# Substitutions in an antibody Fv against an AbiEi family antitoxin

The target is a type IV toxin-antitoxin system AbiEi family antitoxin domain-containing protein from Actinomycetes.

Target: MKEEVFVSFRYRRGRKHRNDKLWDIAVEQYGYVTTRDARTIGAGAIDLTKLAHRGQLSRAAHGVYRFDQLPVTARDEFMLAVLWTGSPRAALGHDTALAVYGLCDINPNKIHLVVPKENRIRRSGGEYYVLHHDDLDAEQIGWWEGIPTVAVPTAIDQGIQSGVPSGPLEQAISNARAVGRLTDEQHSRLVRSLEERA

Starting Fv, numbered sequentially along each chain: VH: QITLKESGPTLVKPTQTLTLTCTVSGFDLSKGDVNWIRQPPGKALEWLGVIGASGSTDYNAAFMSRLTITKDNSKNQVVLTMNNMDPVDTATYYCARLPPGSTTGGRHYWGQGTLVTVSS VL: DIQMTQSPSSLSASVGDRVTITCKASQDIESDLAWYQQKPGKAPKLLIYDAAFRATGVPDRFSGSGYGTDFTFTISSLQPEDIATYFCQQHDSISTTFGQGTKLEIK

Computed backbone of the complex, before any changes:
Amino acid sequence: MKEEVFVSFRYRRGRKHRNDKLWDIAVEQYGYVTTRDARTIGAGAIDLTKLAHRGQLSRAAHGVYRFDQLPVTARDEFMLAVLWTGSPRAALGHDTALAVYGLCDINPNKIHLVVPKENRIRRSGGEYYVLHHDDLDAEQIGWWEGIPTVAVPTAIDQGIQSGVPSGPLEQAISNARAVGRLTDEQHSRLVRSLEERA
Amino acid sequence: QITLKESGPTLVKPTQTLTLTCTVSGFDLSKGDVNWIRQPPGKALEWLGVIGASGSTDYNAAFMSRLTITKDNSKNQVVLTMNNMDPVDTATYYCARLPPGSTTGGRHYWGQGTLVTVSS
Amino acid sequence: DIQMTQSPSSLSASVGDRVTITCKASQDIESDLAWYQQKPGKAPKLLIYDAAFRATGVPDRFSGSGYGTDFTFTISSLQPEDIATYFCQQHDSISTTFGQGTKLEIK
Repeated sequence: MKEEVFVSFRYRRGRKHRNDKLWDIAVEQYGYVTTRDARTIGAGAIDLTKLAHRGQLSRAAHGVYRFDQLPVTARDEFMLAVLWTGSPRAALGHDTALAVYGLCDINPNKIHLVVPKENRIRRSGGEYYVLHHDDLDAEQIGWWEGIPTVAVPTAIDQGIQSGVPSGPLEQAISNARAVGRLTDEQHSRLVRSLEERA
Repeated sequence: QITLKESGPTLVKPTQTLTLTCTVSGFDLSKGDVNWIRQPPGKALEWLGVIGASGSTDYNAAFMSRLTITKDNSKNQVVLTMNNMDPVDTATYYCARLPPGSTTGGRHYWGQGTLVTVSS
Repeated sequence: DIQMTQSPSSLSASVGDRVTITCKASQDIESDLAWYQQKPGKAPKLLIYDAAFRATGVPDRFSGSGYGTDFTFTISSLQPEDIATYFCQQHDSISTTFGQGTKLEIK
């Protein structure tokens, strides 16, 4: 009698508890949860698939799901791009970082991502993404609105190296300095780097 | 700016119940996790439990029978209740933000801690 | 529970020495490991996250490496201000656990 009640209560609590833990992750991640996130709470890919079948999640990409009742924002697509890589070290970079920070007049038609050089991305659904493989240091990674994004100096360095026109890059350096996102040393280095490219 | 601050008694007698309050600012409790961790003098940190955005809790199995974590989102407060205190429970108690998820690395926030001494 | 076994428990070294501390996890935690510095009477300070990445403002003499079960933390050239206890934390599970710590002293 007591054992049957305990087992029944544990199973009911276990499933509701698991859903609440997935929700608690999604709240901090633009409504998304991944199969990797599920593992951290003792769940698996099958649990996410079952929730999606019951209409509690929508599949947003391979291994990435969303709680539909969490608020939708214009930033969601950027977090989805990062999570799509399956890499814990992925970040927005290059043209996308310049654009989201509002540093210059640049409007990339794809979302630019940086992942470590050893990362092999074998997933479909990346036709609207540009993958850059680079081993960045910790100080080169930041956060934009809670989304992993290369730091401002790194975004400008990336634009210089990848051939973004000098006009937008000069704009980015000036704007970043004006809003206090570059130290004097960083500003001088970036100005020199841009000049040396020409 | 995210801050956390522990408050409550610094001295508790054996068998009594400890109640500690963590007051948070700079984030919304309905949208983030808060953990309780303790550290006995000269010993390792021990994770006690967590309360999530939804109010769901997880506890360290070693403390589960005497530990309760609750919160009041409107007051920005998380409350730890620990029954049947013993001198071995003497420790510094911390509340901390340790955000879950694939993209939250490096964003850890700790309170300053409060020492609780359990003695007669 | 994921057990974190840290060694050594204490260490004495001279300024300028290379210091190495290890953690071993009882199961595969991929790269879900952090390293902390704690000075007496203070809250822990995050140094390394995701096994290898320095937190903001952490000097580059501090580094971490490892994947799976075996992890290493290194101070390349010990400084006097590095006197502290160092410990690892796994965050592969929501039930996070910590190593027992390494007390580092300067000779």

Every structure and binding outcome here is computed, and nothing has been measured.

## Design 1: VH S102T

Where VH S102T is made, predicted affinity is preserved. Threonine keeps serine's hydrogen bonds to target Q29 and D37, adds one to T34 and rests against L83. The extra contacts bring no clear benefit, so the starting Fv remains the parent, the best design so far.

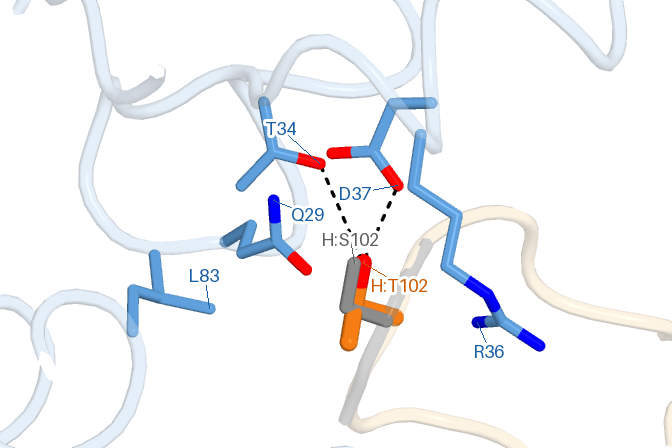
VH S102T near target Q29, T34, D37 and L83, with the old side chain gray, the new one orange and target residues blue. Dashes in these pictures mark polar contacts in a single prediction; only those that persist from model to model count as bonds in the text.

## Design 2: VL I94Q

For the binder carrying VL I94Q, modelled association is on par with the parent. Both residues hydrogen-bond to target T40 backbone to backbone, which probably explains the tolerance. The parent keeps isoleucine.

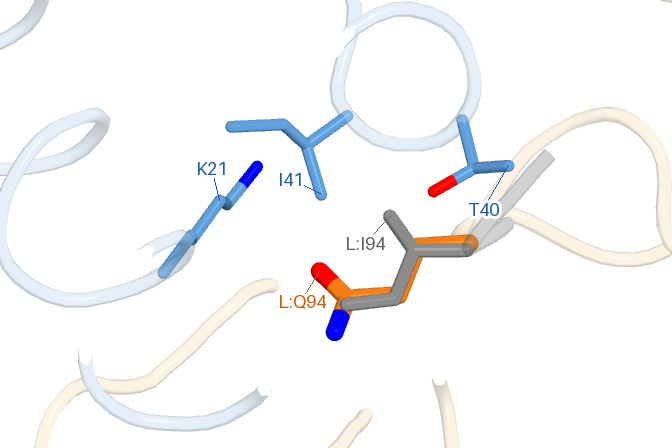
VL I94Q beside target K21, T40 and I41.

## Design 3: VH G52Y

Computed for VH G52Y: much weaker binding. The glycine just grazes target D24, and the tyrosine variant cannot be placed reliably. There is probably no room for a ring so close to that helix.

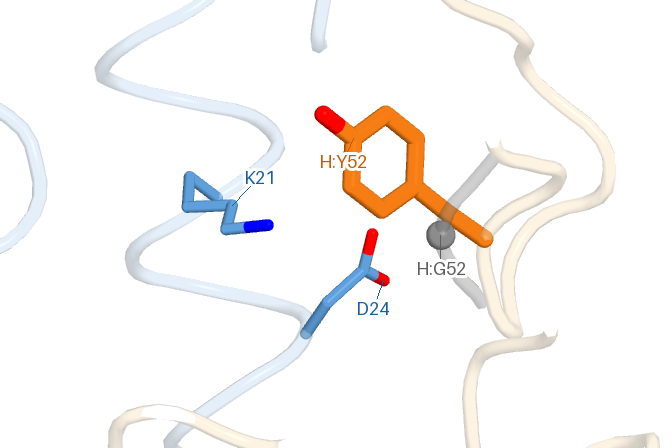
VH G52Y beside target K21 and D24.

## Design 4: VH A53Y/VL D92Q

Where VH A53Y/VL D92Q is made, predicted affinity falls sharply. In the parent, VH A53 makes a backbone hydrogen bond to target D24 and sits against V27, while VL D92 forms a salt bridge with target R39. No dependable complex emerges, so crowding, the lost charge or both could be responsible.

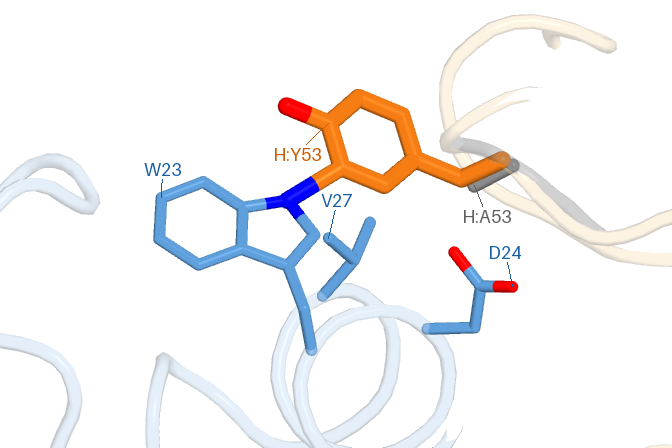
VH A53Y with target W23, D24 and V27.

## Design 5: VH D58N/VL S93F

With VH D58N/VL S93F, modelled association is disfavored relative to the parent. VH N58 keeps only a hydrogen bond to target K21, giving up the salt bridge there and a hydrogen bond to H17. VL F93 gains hydrophobic contact with target I25 and I41, but VH P100 leaves I25 and VH K31 leaves target V27. The new packing apparently fails to cover these losses.

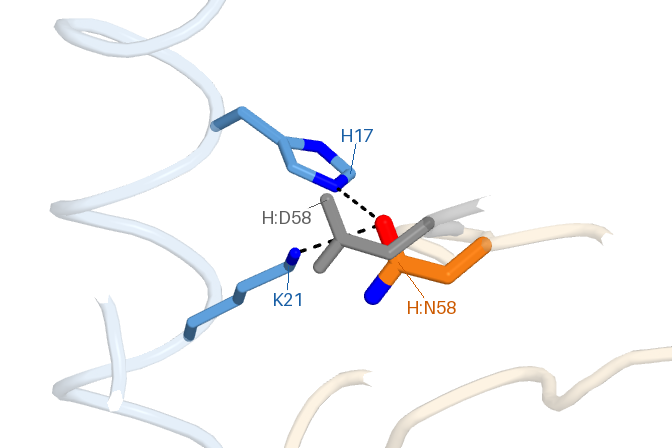
VH D58N with target H17 and K21.

## Design 6: VH T103E/VL E30L

Computed for VH T103E/VL E30L: far weaker binding. VH T103 normally nestles against target M79 and P148, and VL E30 pairs with target R36 and R39. The variant has no trustworthy binding geometry. Putting a charge in a hydrophobic patch and removing an acid from two arginines are both plausible costs.

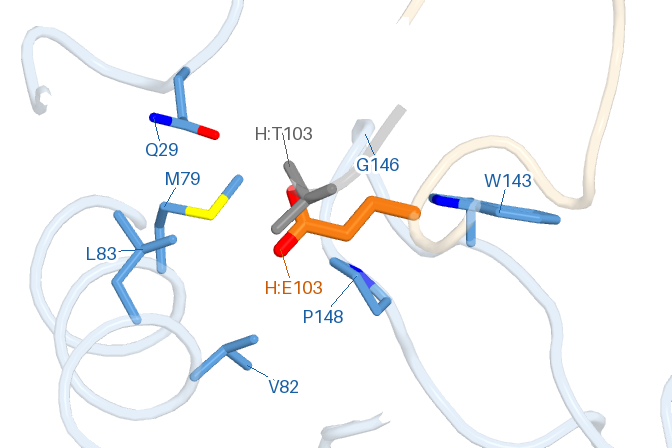
VH T103E laid onto the parent's pose, among target M79, W143 and P148.

## Design 7: VH T103V/VL H91Y

Where VH T103V/VL H91Y is made, predicted affinity climbs. Valine replaces threonine's hydroxyl with a methyl and stays against target M79 and P148, although the backbone hydrogen bond to W143 goes. A nonpolar side chain may suit this patch better. Neither residue at VL 91 contacts the target steadily, but an indirect contribution is possible. Both substitutions enter the parent.

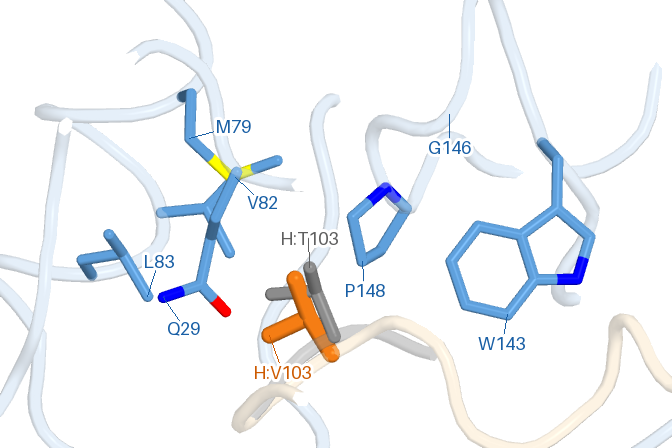
VH T103V among target M79, W143 and P148.

## Design 8: VH R107N/VL D92Q

For the binder carrying VH R107N/VL D92Q, predicted association is strongly disfavored. The parent lays VH R107 against target W143 and bridges VL D92 to target R39, whereas the variant finds no convincing placement. Both designs containing VL D92Q fare badly, which casts suspicion on it without isolating it.

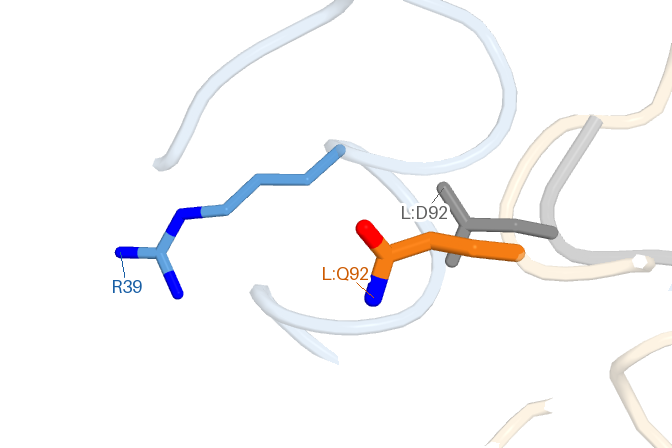
VL D92Q beside target R39.

## Design 9: VH A53P

Computed for VH A53P: weaker binding. Proline packs against target D24 and V27 but loses alanine's backbone hydrogen bond to D24. Proline has no amide hydrogen to donate, and in this parent the packing seems a poor trade.

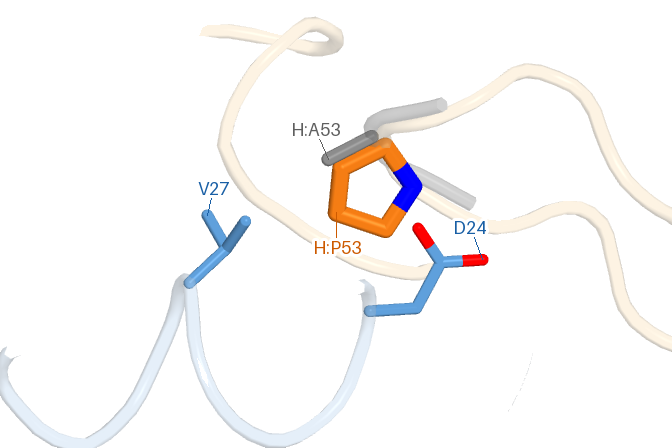
VH A53P with target D24 and V27.

## Design 10: VH G52I/S56V

Where VH G52I/S56V is made, expected affinity drops steeply. Both original residues only skim the target helix around D24, and the variant's position is uncertain. Branched side chains probably crowd this approach, consistent with VH G52Y.

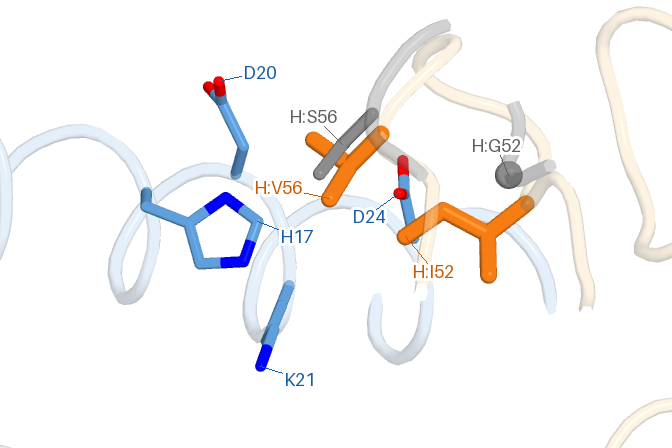
VH G52I/S56V laid onto the parent's pose, beside target H17, D20, K21 and D24.

## Design 11: VL D32L

With VL D32L, modelled association roughly matches the parent. A salt bridge to target R36 becomes packing against the same arginine. New contacts from VH S56 to target D20 and VL D50 to target R89 may help compensate. The substitution is not carried forward.

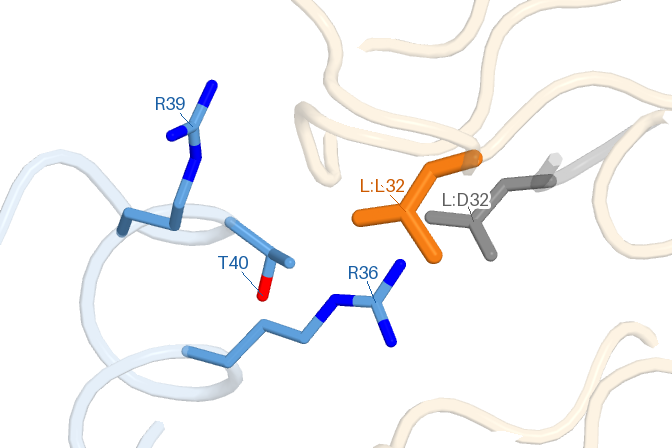
VL D32L near target R36, R39 and T40.

## Design 12: VH D33H/VL S93R

Computed for VH D33H/VL S93R: tighter binding. VH D33 sits near two target acids, D24 and E28, so histidine likely relieves repulsion while hydrogen-bonding to E28. Where VL S93 only brushes target T40, arginine packs against R39 and T40 and bonds to the R39 backbone, despite the like charge. Either substitution could supply the gain, and both join the parent.

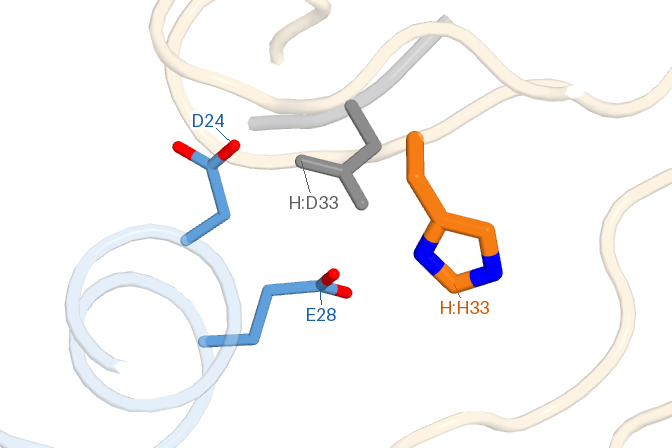
VH D33H with target D24 and E28.

## Design 13: VH A53P

Where VH A53P is made in this parent, predicted affinity rises. Alanine here touches target V27 but already lacks its backbone bond to D24. Proline therefore seems to add packing against D24 without the penalty paid in design 9. VH P100 also regains contact with target I25, lost in design 12. This becomes the parent.

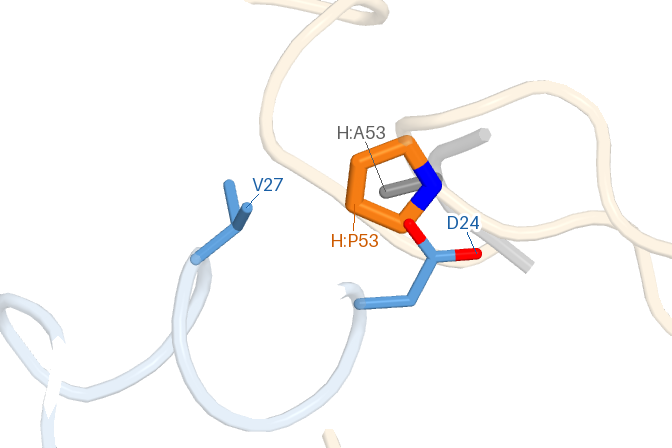
VH A53P beside target D24 and V27.

## Design 14: VH S30I/G52R

For the binder carrying VH S30I/G52R, computed association is heavily disfavored. Arginine forms no salt bridge with target D24, and the glancing contact at VH 30 moves from target V27 to P71. The Fv shifts, and VH D58 loses its packing against target K21. Bulk at VH 52 is again the likely problem.

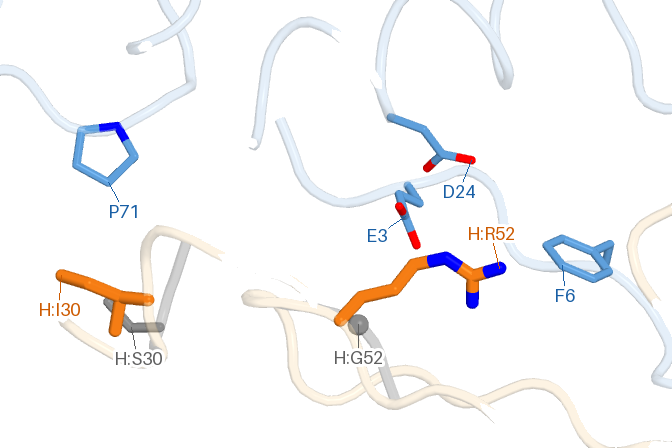
VH S30I/G52R near target E3, F6, D24 and P71, with the parent laid onto the new pose.

## Design 15: VH P53A/VL F53Y

Computed for VH P53A/VL F53Y: weaker binding. Restoring alanine removes the packing against target D24, while tyrosine trades phenylalanine's contact with target A138 for packing and a hydrogen bond to R89. Design 13 suggests that losing proline hurts, leaving the tyrosine's own effect unclear.

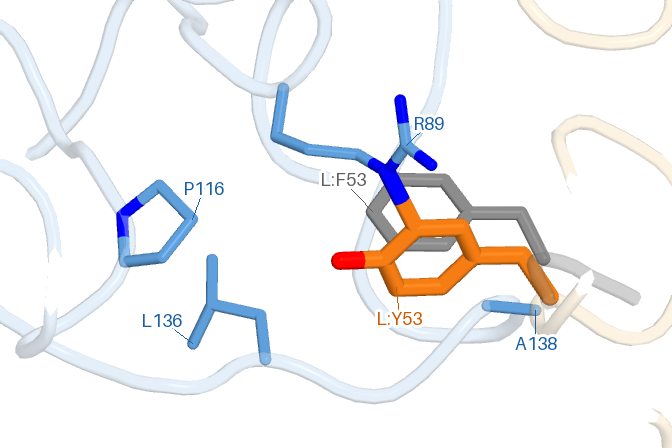
VL F53Y near target R89 and A138.

## Design 16: VH G32E/T104I

Where VH G32E/T104I is made, predicted affinity plunges. The glutamate brings negative charge close to target E28, and the salt bridge from VH R97 to E28 disappears. Either residue at VH 104 scarcely reaches target W143, so repulsion is the likelier explanation.

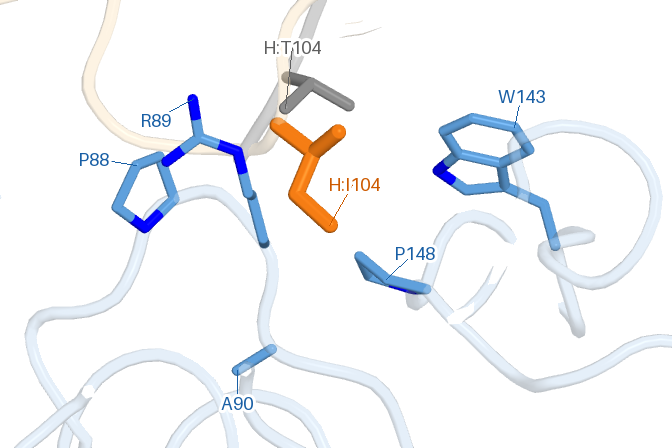
VH T104I near target P88, R89 and W143.

## Design 17: VH R97K/VL I29Y

With VH R97K/VL I29Y, modelled association is less favorable than the parent's. Lysine retains the salt bridge to target E28, while tyrosine loses isoleucine's faint contact with target R39. Elsewhere, VH P100 leaves target I25 and VL D28 loses a backbone hydrogen bond to R39. Either substitution may be disturbing neighboring loop residues.

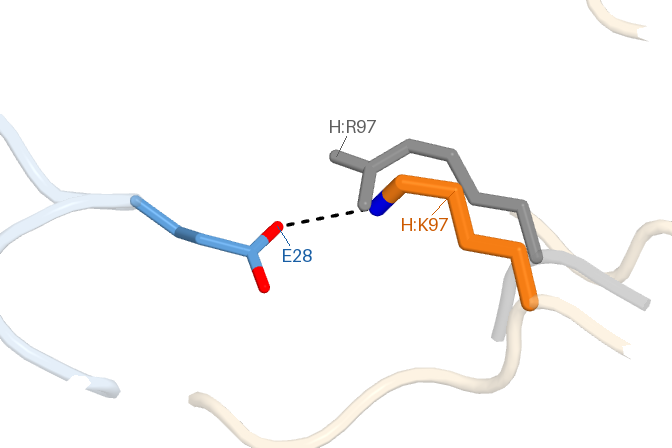
VH R97K beside target E28.

## What the predictions favor

Design 13 is the best overall, with predicted binding far stronger than the starting Fv's. It carries VH D33H/A53P/T103V and VL H91Y/S93R.

Final Fv: VH: QITLKESGPTLVKPTQTLTLTCTVSGFDLSKGHVNWIRQPPGKALEWLGVIGPSGSTDYNAAFMSRLTITKDNSKNQVVLTMNNMDPVDTATYYCARLPPGSVTGGRHYWGQGTLVTVSS VL: DIQMTQSPSSLSASVGDRVTITCKASQDIESDLAWYQQKPGKAPKLLIYDAAFRATGVPDRFSGSGYGTDFTFTISSLQPEDIATYFCQQYDRISTTFGQGTKLEIK

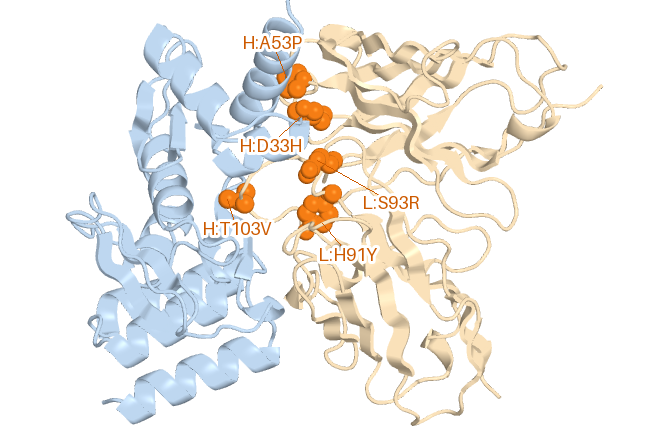
The final complex, with the target pale blue, the binder pale orange and substituted side chains as orange spheres.

Along the target helix bearing K21, D24 and E28, the predictions favor a close fit and complementary charge: glycine at VH 52, an acid at VH 58, histidine at VH 33 and a base at VH 97. Proline at VH 53 helps in the parent that already lacks the backbone bond to D24.

The target's M79, W143 and P148 patch appears to suit a compact nonpolar residue at VH 103, with VH R107 lying against W143. Target R36 and R39 are met by the acids VL E30 and D92, although VL 32 tolerates leucine. VH 102 and VL 94 accept the tested substitutions, which preserve their hydrogen bonds.

The clearest thing to avoid is bulk at VH 52. Paired substitutions also argue, less directly, against adding acids near target E28, putting charge in the hydrophobic patch, or removing the acids that face target R39.